# Mutating a nanobody against a streptococcal chromosome assembly-related protein

The starting design was a 118-residue nanobody, modelled against a mostly helical surface of a chromosome assembly-related protein from Streptococcus.

Target sequence: MMNLKYFKSLSLITLLSLSAFAGTYQAKTYADDTTHSSSLNINVKSVEKKLADADKEAEPIYSKMDKIQKRIKTIRADKLTSYEKSLTKKINTLNEKHQQLLETFYSQLGDKRWHSKTEALDLVSKSNLSHSDKSQLNSYFKDYYTYQRELNQKYHNFKKLTRSQENKLKTLTQKADAIYKKHGITKDILKAYYAQKGMKAD

Starting nanobody: EVQLVESGGGLVQPGGSLTLSCAASGFTFSGYFMAWYRQAPGKKRELVAAITTDGVRLYMDSVKGRFTISRDNAKNSVYLQMNSLRAEDTAVYYCARTRYDFLKPDSWGQGTLVTVSS

Residues are numbered sequentially along each chain, without an antibody numbering scheme. The binder's CDR1 rested against target Y62 and M65, while CDR3 reached among helices bearing target E59, D177, Y180 and Y194. CDR2 and the adjoining framework ran alongside the target's C-terminal tail, M199 to D202.

All structures and mutation effects here came from computational prediction, and none was measured. Each step mutated the incumbent, the best design up to that point, and was compared with it.

## CDR3 beside target E59 and Y62

Step 1 made R99Y in CDR3, where the arginine formed a salt bridge with target E59 and leaned on target Y62. Predicted affinity decreased. The variant could not be placed reliably, so its contacts were unknown, but tyrosine lacks the charge that paired with the glutamate.

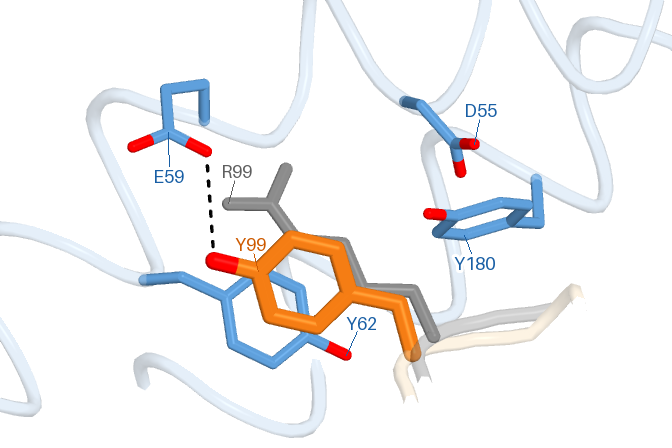
R99Y, with the old side chain in gray, the new one in orange, and target D55, E59, Y62 and Y180 in blue. Each close-up shows one of several predicted models, with close polar atoms joined by dashes; the text counts only contacts that most of the models share.

Step 2, R99G, removed that same side chain from beside target E59 and Y62. This was a far poorer predicted binder, again with no dependable placement. Both replacements lost the charge, and glycine probably cost more because it also gave up bulk and loosened the loop.

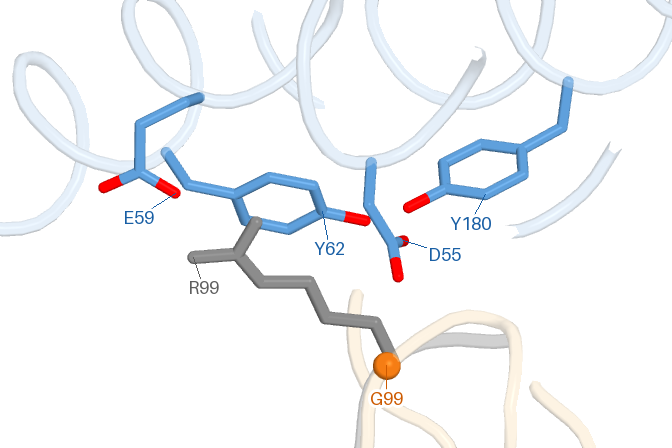
R99G laid onto the earlier design's pose, with target D55, E59, Y62 and Y180.

## CDR2 and CDR3 around the target's C-terminal region

Step 3 introduced L58V in CDR2, where leucine touched target Y194, M199 and A201. The variant came out ahead in the prediction and became the incumbent. Valine lay along target M199, K200 and A201, and binder V56 gained contact with target K187. A β-branched residue favors an extended backbone, which may have suited this strand's pairing with the tail.

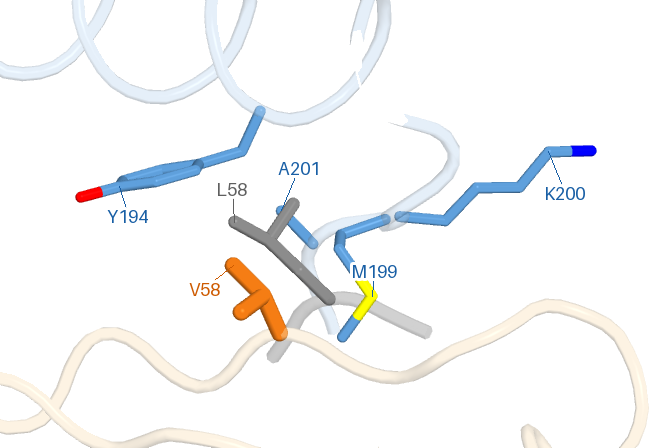
L58V beside target Y194, M199, K200 and A201.

Step 4 tested Y100M in CDR3. The tyrosine hydrogen-bonded to target D177 and nestled among target Y180, I185 and L190, while its backbone bonded to target Y194. Predicted affinity was lower. Methionine kept the backbone bond and touched D177 and Y180, but the binder shifted and its V56 left target K191. A flexible chain probably seated the loop less well than the ring.

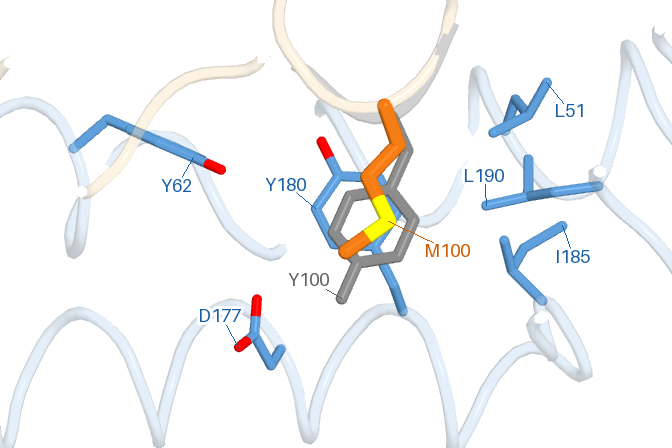
Y100M among target L51, Y62, D177, Y180, I185 and L190.

Step 5 paired D54V with V58G in CDR2. The aspartate had formed a salt bridge with target K187, and the valine had lined target M199 to A201. The pair was predicted to be strongly deleterious, and no trustworthy binding arrangement emerged. Lost charge pairing, lost packing or a floppier strand could each have contributed, and the two mutations were not separated.

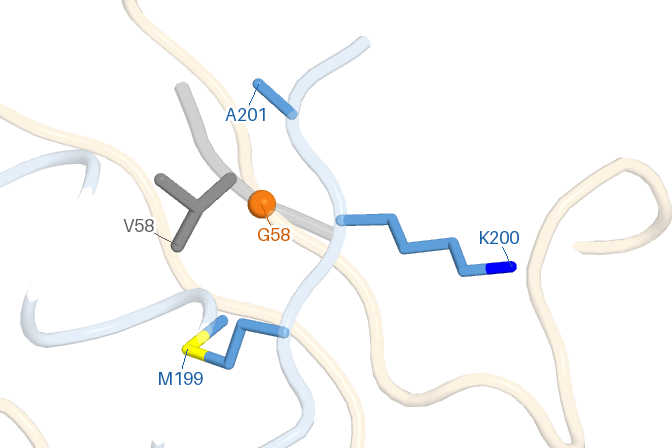
V58G near target M199, K200 and A201.

Step 6 combined Y100M with F102L, changing both the tyrosine beside target D177 and a CDR3 phenylalanine that met target Y194 through packing and a backbone hydrogen bond. Predicted affinity fell sharply. Methionine made the same contacts as before, leucine touched Y194 without the bond, and binder V56 lost target K187. Since Y100M alone had cost less, leucine probably added to the penalty, at least in this combination.

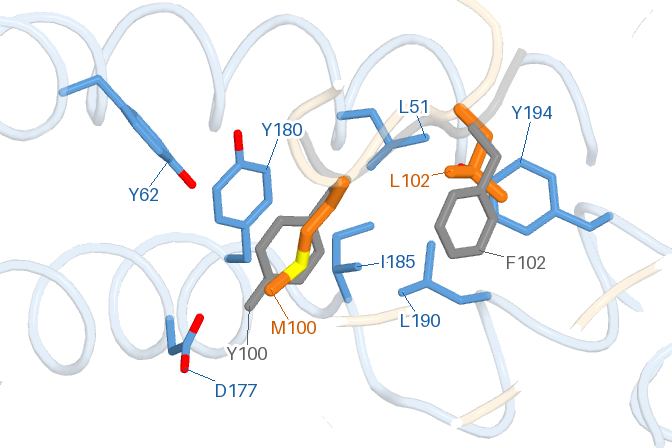
Y100M and F102L with target residues including D177, Y180, L190 and Y194.

Step 7 made D101N at a CDR3 aspartate resting against target L51. The mutation was predicted to be neutral and was not kept. Asparagine retained that contact and hydrogen-bonded to target Y194, which binder L103 now also touched. The negative charge seemed dispensable when size and polarity were preserved.

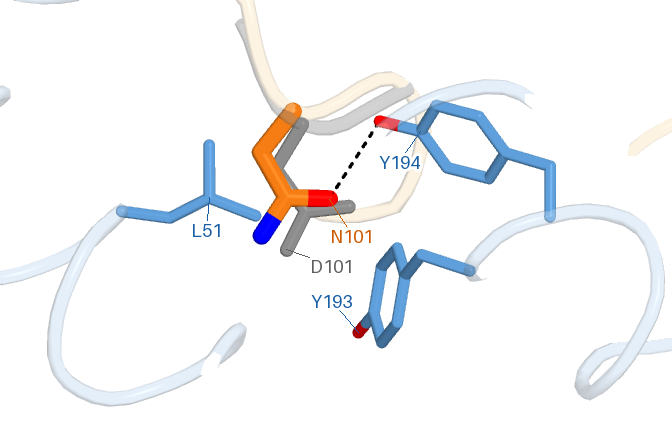
D101N with target L51, Y193 and Y194.

## CDR2 at target D202

Step 8 introduced R57I. The arginine lay against target D202, holding it through both a salt bridge and a hydrogen bond between backbones. The variant came out behind in the prediction. Isoleucine preserved the contact and backbone bond but lost the salt bridge, the likeliest cost. Elsewhere, binder T28 gained a hydrogen bond to target Q69, and binder V58 lost target A201.

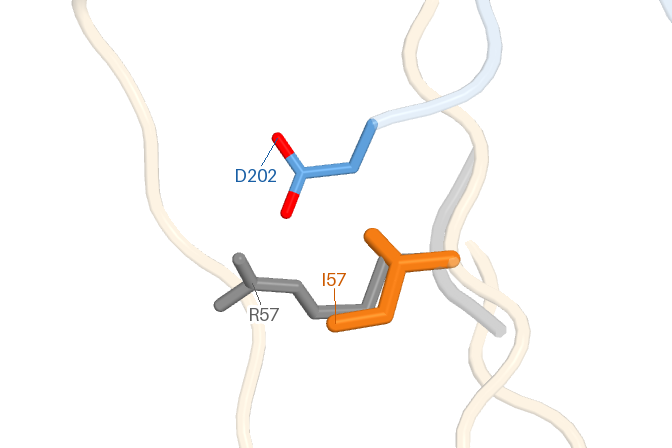
R57I beside target D202, with the old binder laid onto the new pose.

Step 9 tried R57H at the same partner of target D202. Predicted affinity was lower than the incumbent's. Histidine kept the backbone bond and touched target T29 as well as D202, while binder Y79 reached target F21. These additions apparently did not repay the missing salt bridge, which a mostly uncharged histidine is poorly suited to make.

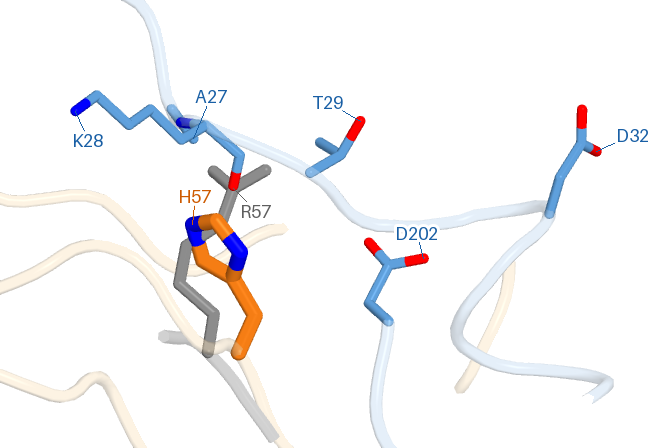
R57H with target A27, K28, T29, D32 and D202.

## The surface around target Y194 and Y180

Step 10, F102Y, added a hydroxyl to the CDR3 ring lying against target Y194. Predicted affinity decreased greatly. Tyrosine kept both the packing and the backbone hydrogen bond, and only the contact between binder V56 and target K191 disappeared. The contacts did not explain so large a drop, though a hydroxyl can be costly in nonpolar surroundings.

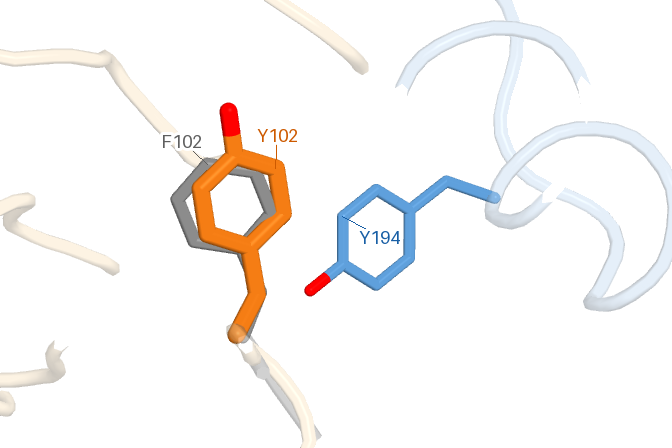
F102Y against target Y194.

Step 11, F102I, exchanged the same ring beside target Y194 for a branched aliphatic chain. This was a better predicted binder and became the incumbent, now carrying L58V and F102I. Isoleucine touched Y194 without the backbone bond, binder V58 also reached Y194, and binder D101 gained packing and a hydrogen bond with target Y193. Given the results with leucine and tyrosine, the compact β-branched shape may have been what let the neighbors settle closer.

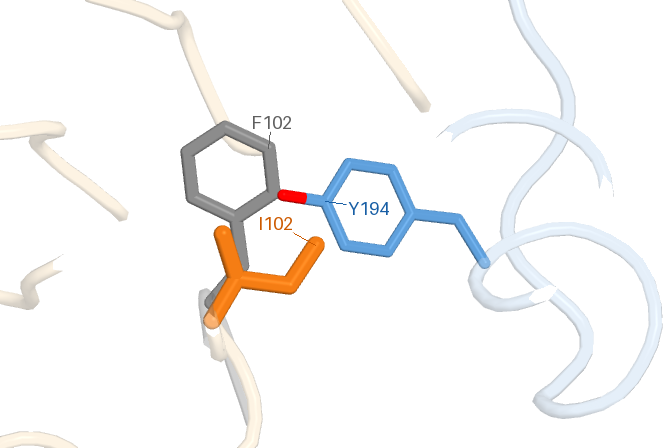
F102I against target Y194.

Step 12 made Y100T, shortening the residue that spanned target D177, Y180, I185 and L190. The variant came out far behind in the prediction. Threonine touched target L51, Y180 and L190 and kept the backbone bond to target Y194, but no longer reached D177 or I185. Binder V56 lost target K191, and binder D101 lost its packing against target Y193. A small polar side chain probably matched this largely hydrophobic site poorly.

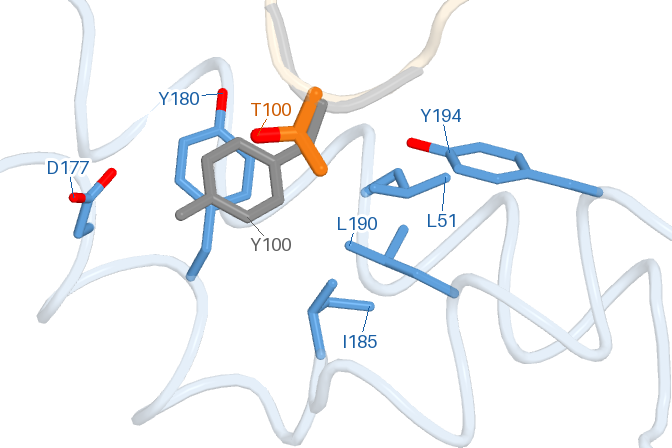
Y100T among target L51, D177, Y180, I185, L190 and Y194.

Step 13, V58L, restored leucine where valine now contacted target Y194 and M199 to A201. The reversion was predicted to be deleterious. Leucine missed target K200, and although binder I102 gained a backbone bond to Y194, binder D101 lost its hold on target Y193. Valine was thus preferred in both backgrounds, plausibly for its fit along the tail.

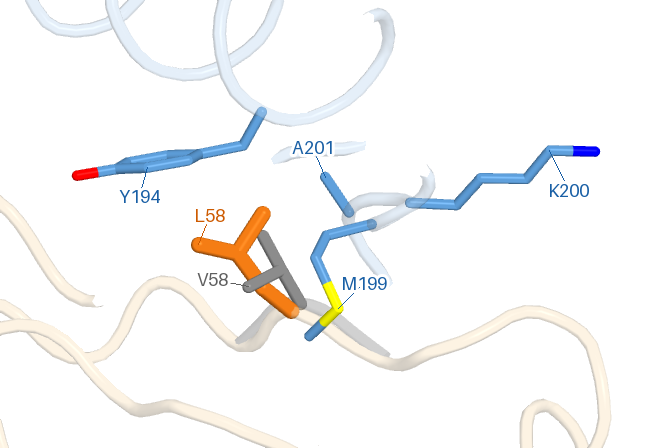
V58L beside target Y194, M199, K200 and A201.

Step 14, Y100F, removed the hydroxyl that bonded to target D177. Predicted affinity decreased. The ring still touched target D177, Y180 and L190, and the backbone bond remained, but the side-chain hydrogen bond and the contact with target I185 were gone. The hydroxyl probably helped an aromatic ring sit next to the acidic group.

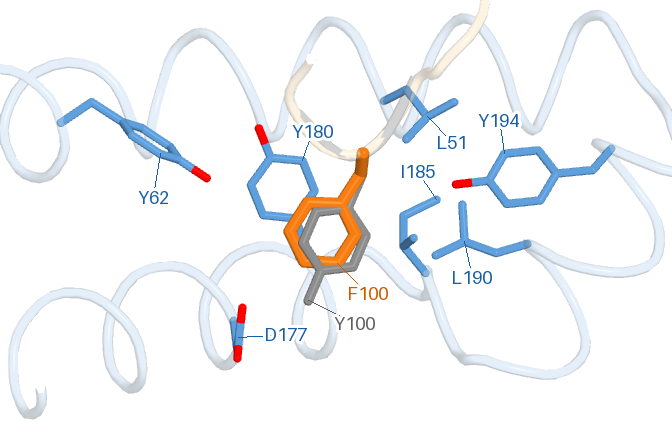
Y100F with target residues including D177, Y180, I185 and L190.

Step 15, Y100P, put proline in the same site between target D177, Y180, I185 and L190. Predicted affinity was essentially unchanged, and the incumbent kept its tyrosine. Proline contacted Y180 and L190 and preserved the backbone bond to target Y194, while binder D101 lost its packing against target Y193. The bond to D177 was therefore not indispensable. Proline may have compensated by stiffening the loop, something the contacts alone could not establish.

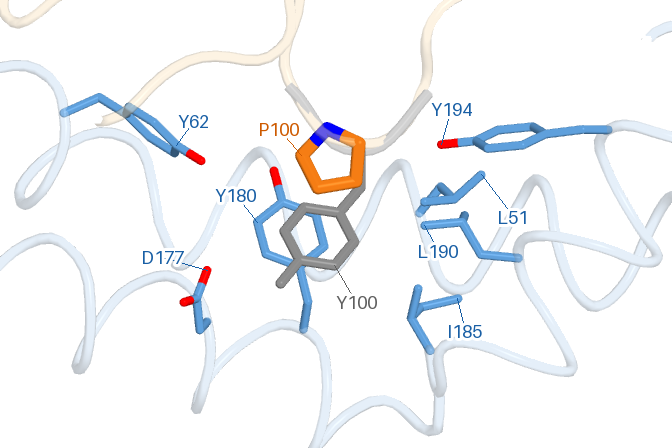
Y100P with target residues including D177, Y180, L190 and Y194.

## The CDR2 turn, CDR1 and CDR3 near target Y193

Step 16 introduced G55I at a CDR2 glycine that had no consistent contact with the target. The variant was a poorer predicted binder. Isoleucine only grazed target Y30, and binder Y100 lost target I185. Glycine tolerates turn geometries that strain a β-branched residue, so the cost may have arisen within the binder's own loop.

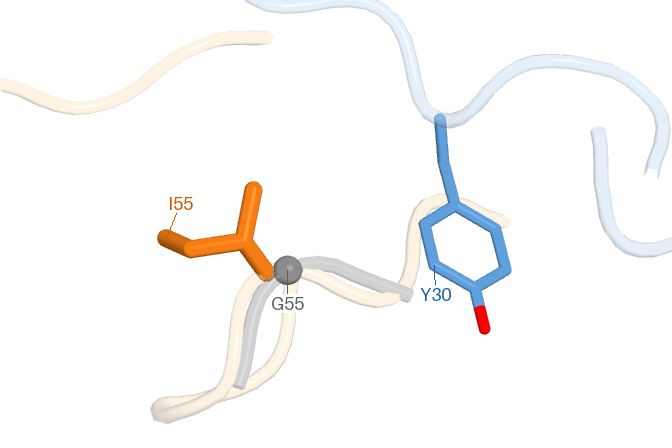
G55I near target Y30.

Step 17 made D101V in CDR3, where the aspartate now touched target L51 and Y193 and hydrogen-bonded to the latter. Predicted affinity was much lower, and the model could not position the binder with confidence. Valine's side chain cannot form hydrogen bonds. Together with the earlier tolerance of asparagine, this suggested a need for a small polar residue.

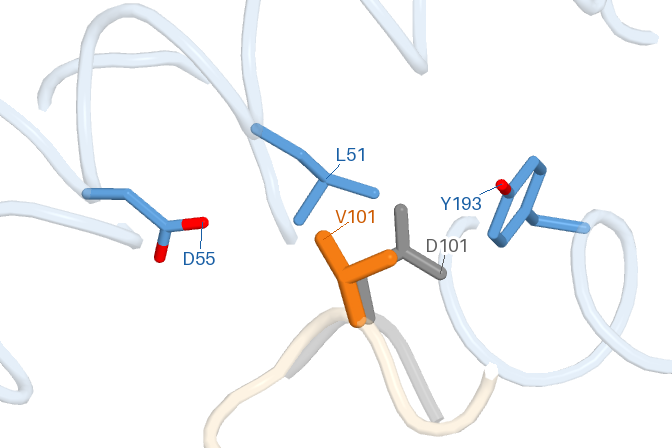
D101V with target L51, D55 and Y193.

Step 18 combined F27R in CDR1 with L103F in CDR3. The old phenylalanine had only brushed target D66 and Q69, and the leucine had rested on target K197. Predicted affinity increased, and this variant became the incumbent. In a shifted pose, binder R27 lay against D66 and Q69 and formed a salt bridge with D66, while binder F103 spread across target Y193, Y194, K197 and M199.

Target D66 also gained a hydrogen bond from binder Y32 and a salt bridge from binder R97. The backbone of binder S30 bonded to target Q69, and binder T28 left target M65. Better charge pairing and broader aromatic packing were both plausible reasons, but neither mutation was tested alone.

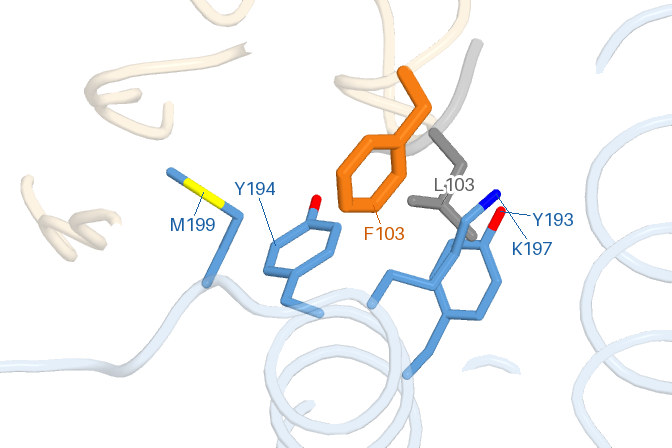
L103F with target Y193, Y194, K197 and M199.

## The whole interface

The best design overall came from step 18 and carried F27R, L58V, F102I and L103F. Its predicted affinity was far higher than that of the start, and its interface was modelled with confidence.

Final nanobody: EVQLVESGGGLVQPGGSLTLSCAASGRTFSGYFMAWYRQAPGKKRELVAAITTDGVRVYMDSVKGRFTISRDNAKNSVYLQMNSLRAEDTAVYYCARTRYDIFKPDSWGQGTLVTVSS

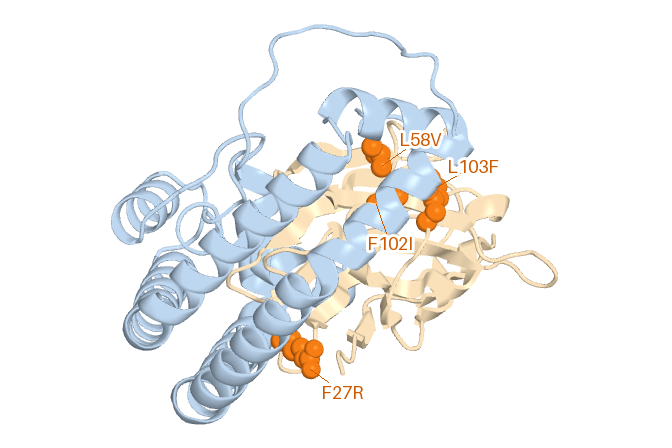
The final complex, with the target in pale blue, the binder in pale orange and the side chains that differ from the start as orange spheres.

Against this target, the predictions favored arginines facing acidic residues: binder R99 at target E59 and binder R57 at target D202. Along the target's tail, they favored backbone pairing through binder positions 57 and 59, with valine between them. In CDR3, they preferred tyrosine at 100 against target Y180 and L190, with proline about as good, a small polar aspartate or asparagine at 101, and isoleucine at 102 against target Y194. Binder R27 facing target D66 and binder F103 on the patch around target Y193 were supported only as a pair.

The changes to avoid, by the same predictions, were removing the charge at binder 57 or 99, placing methionine, threonine or phenylalanine at 100, and using isoleucine at 55, leucine at 58, valine at 101 or tyrosine at 102. At the hydrophobic positions, the predictions favored particular shapes, and chemically similar side chains were not interchangeable.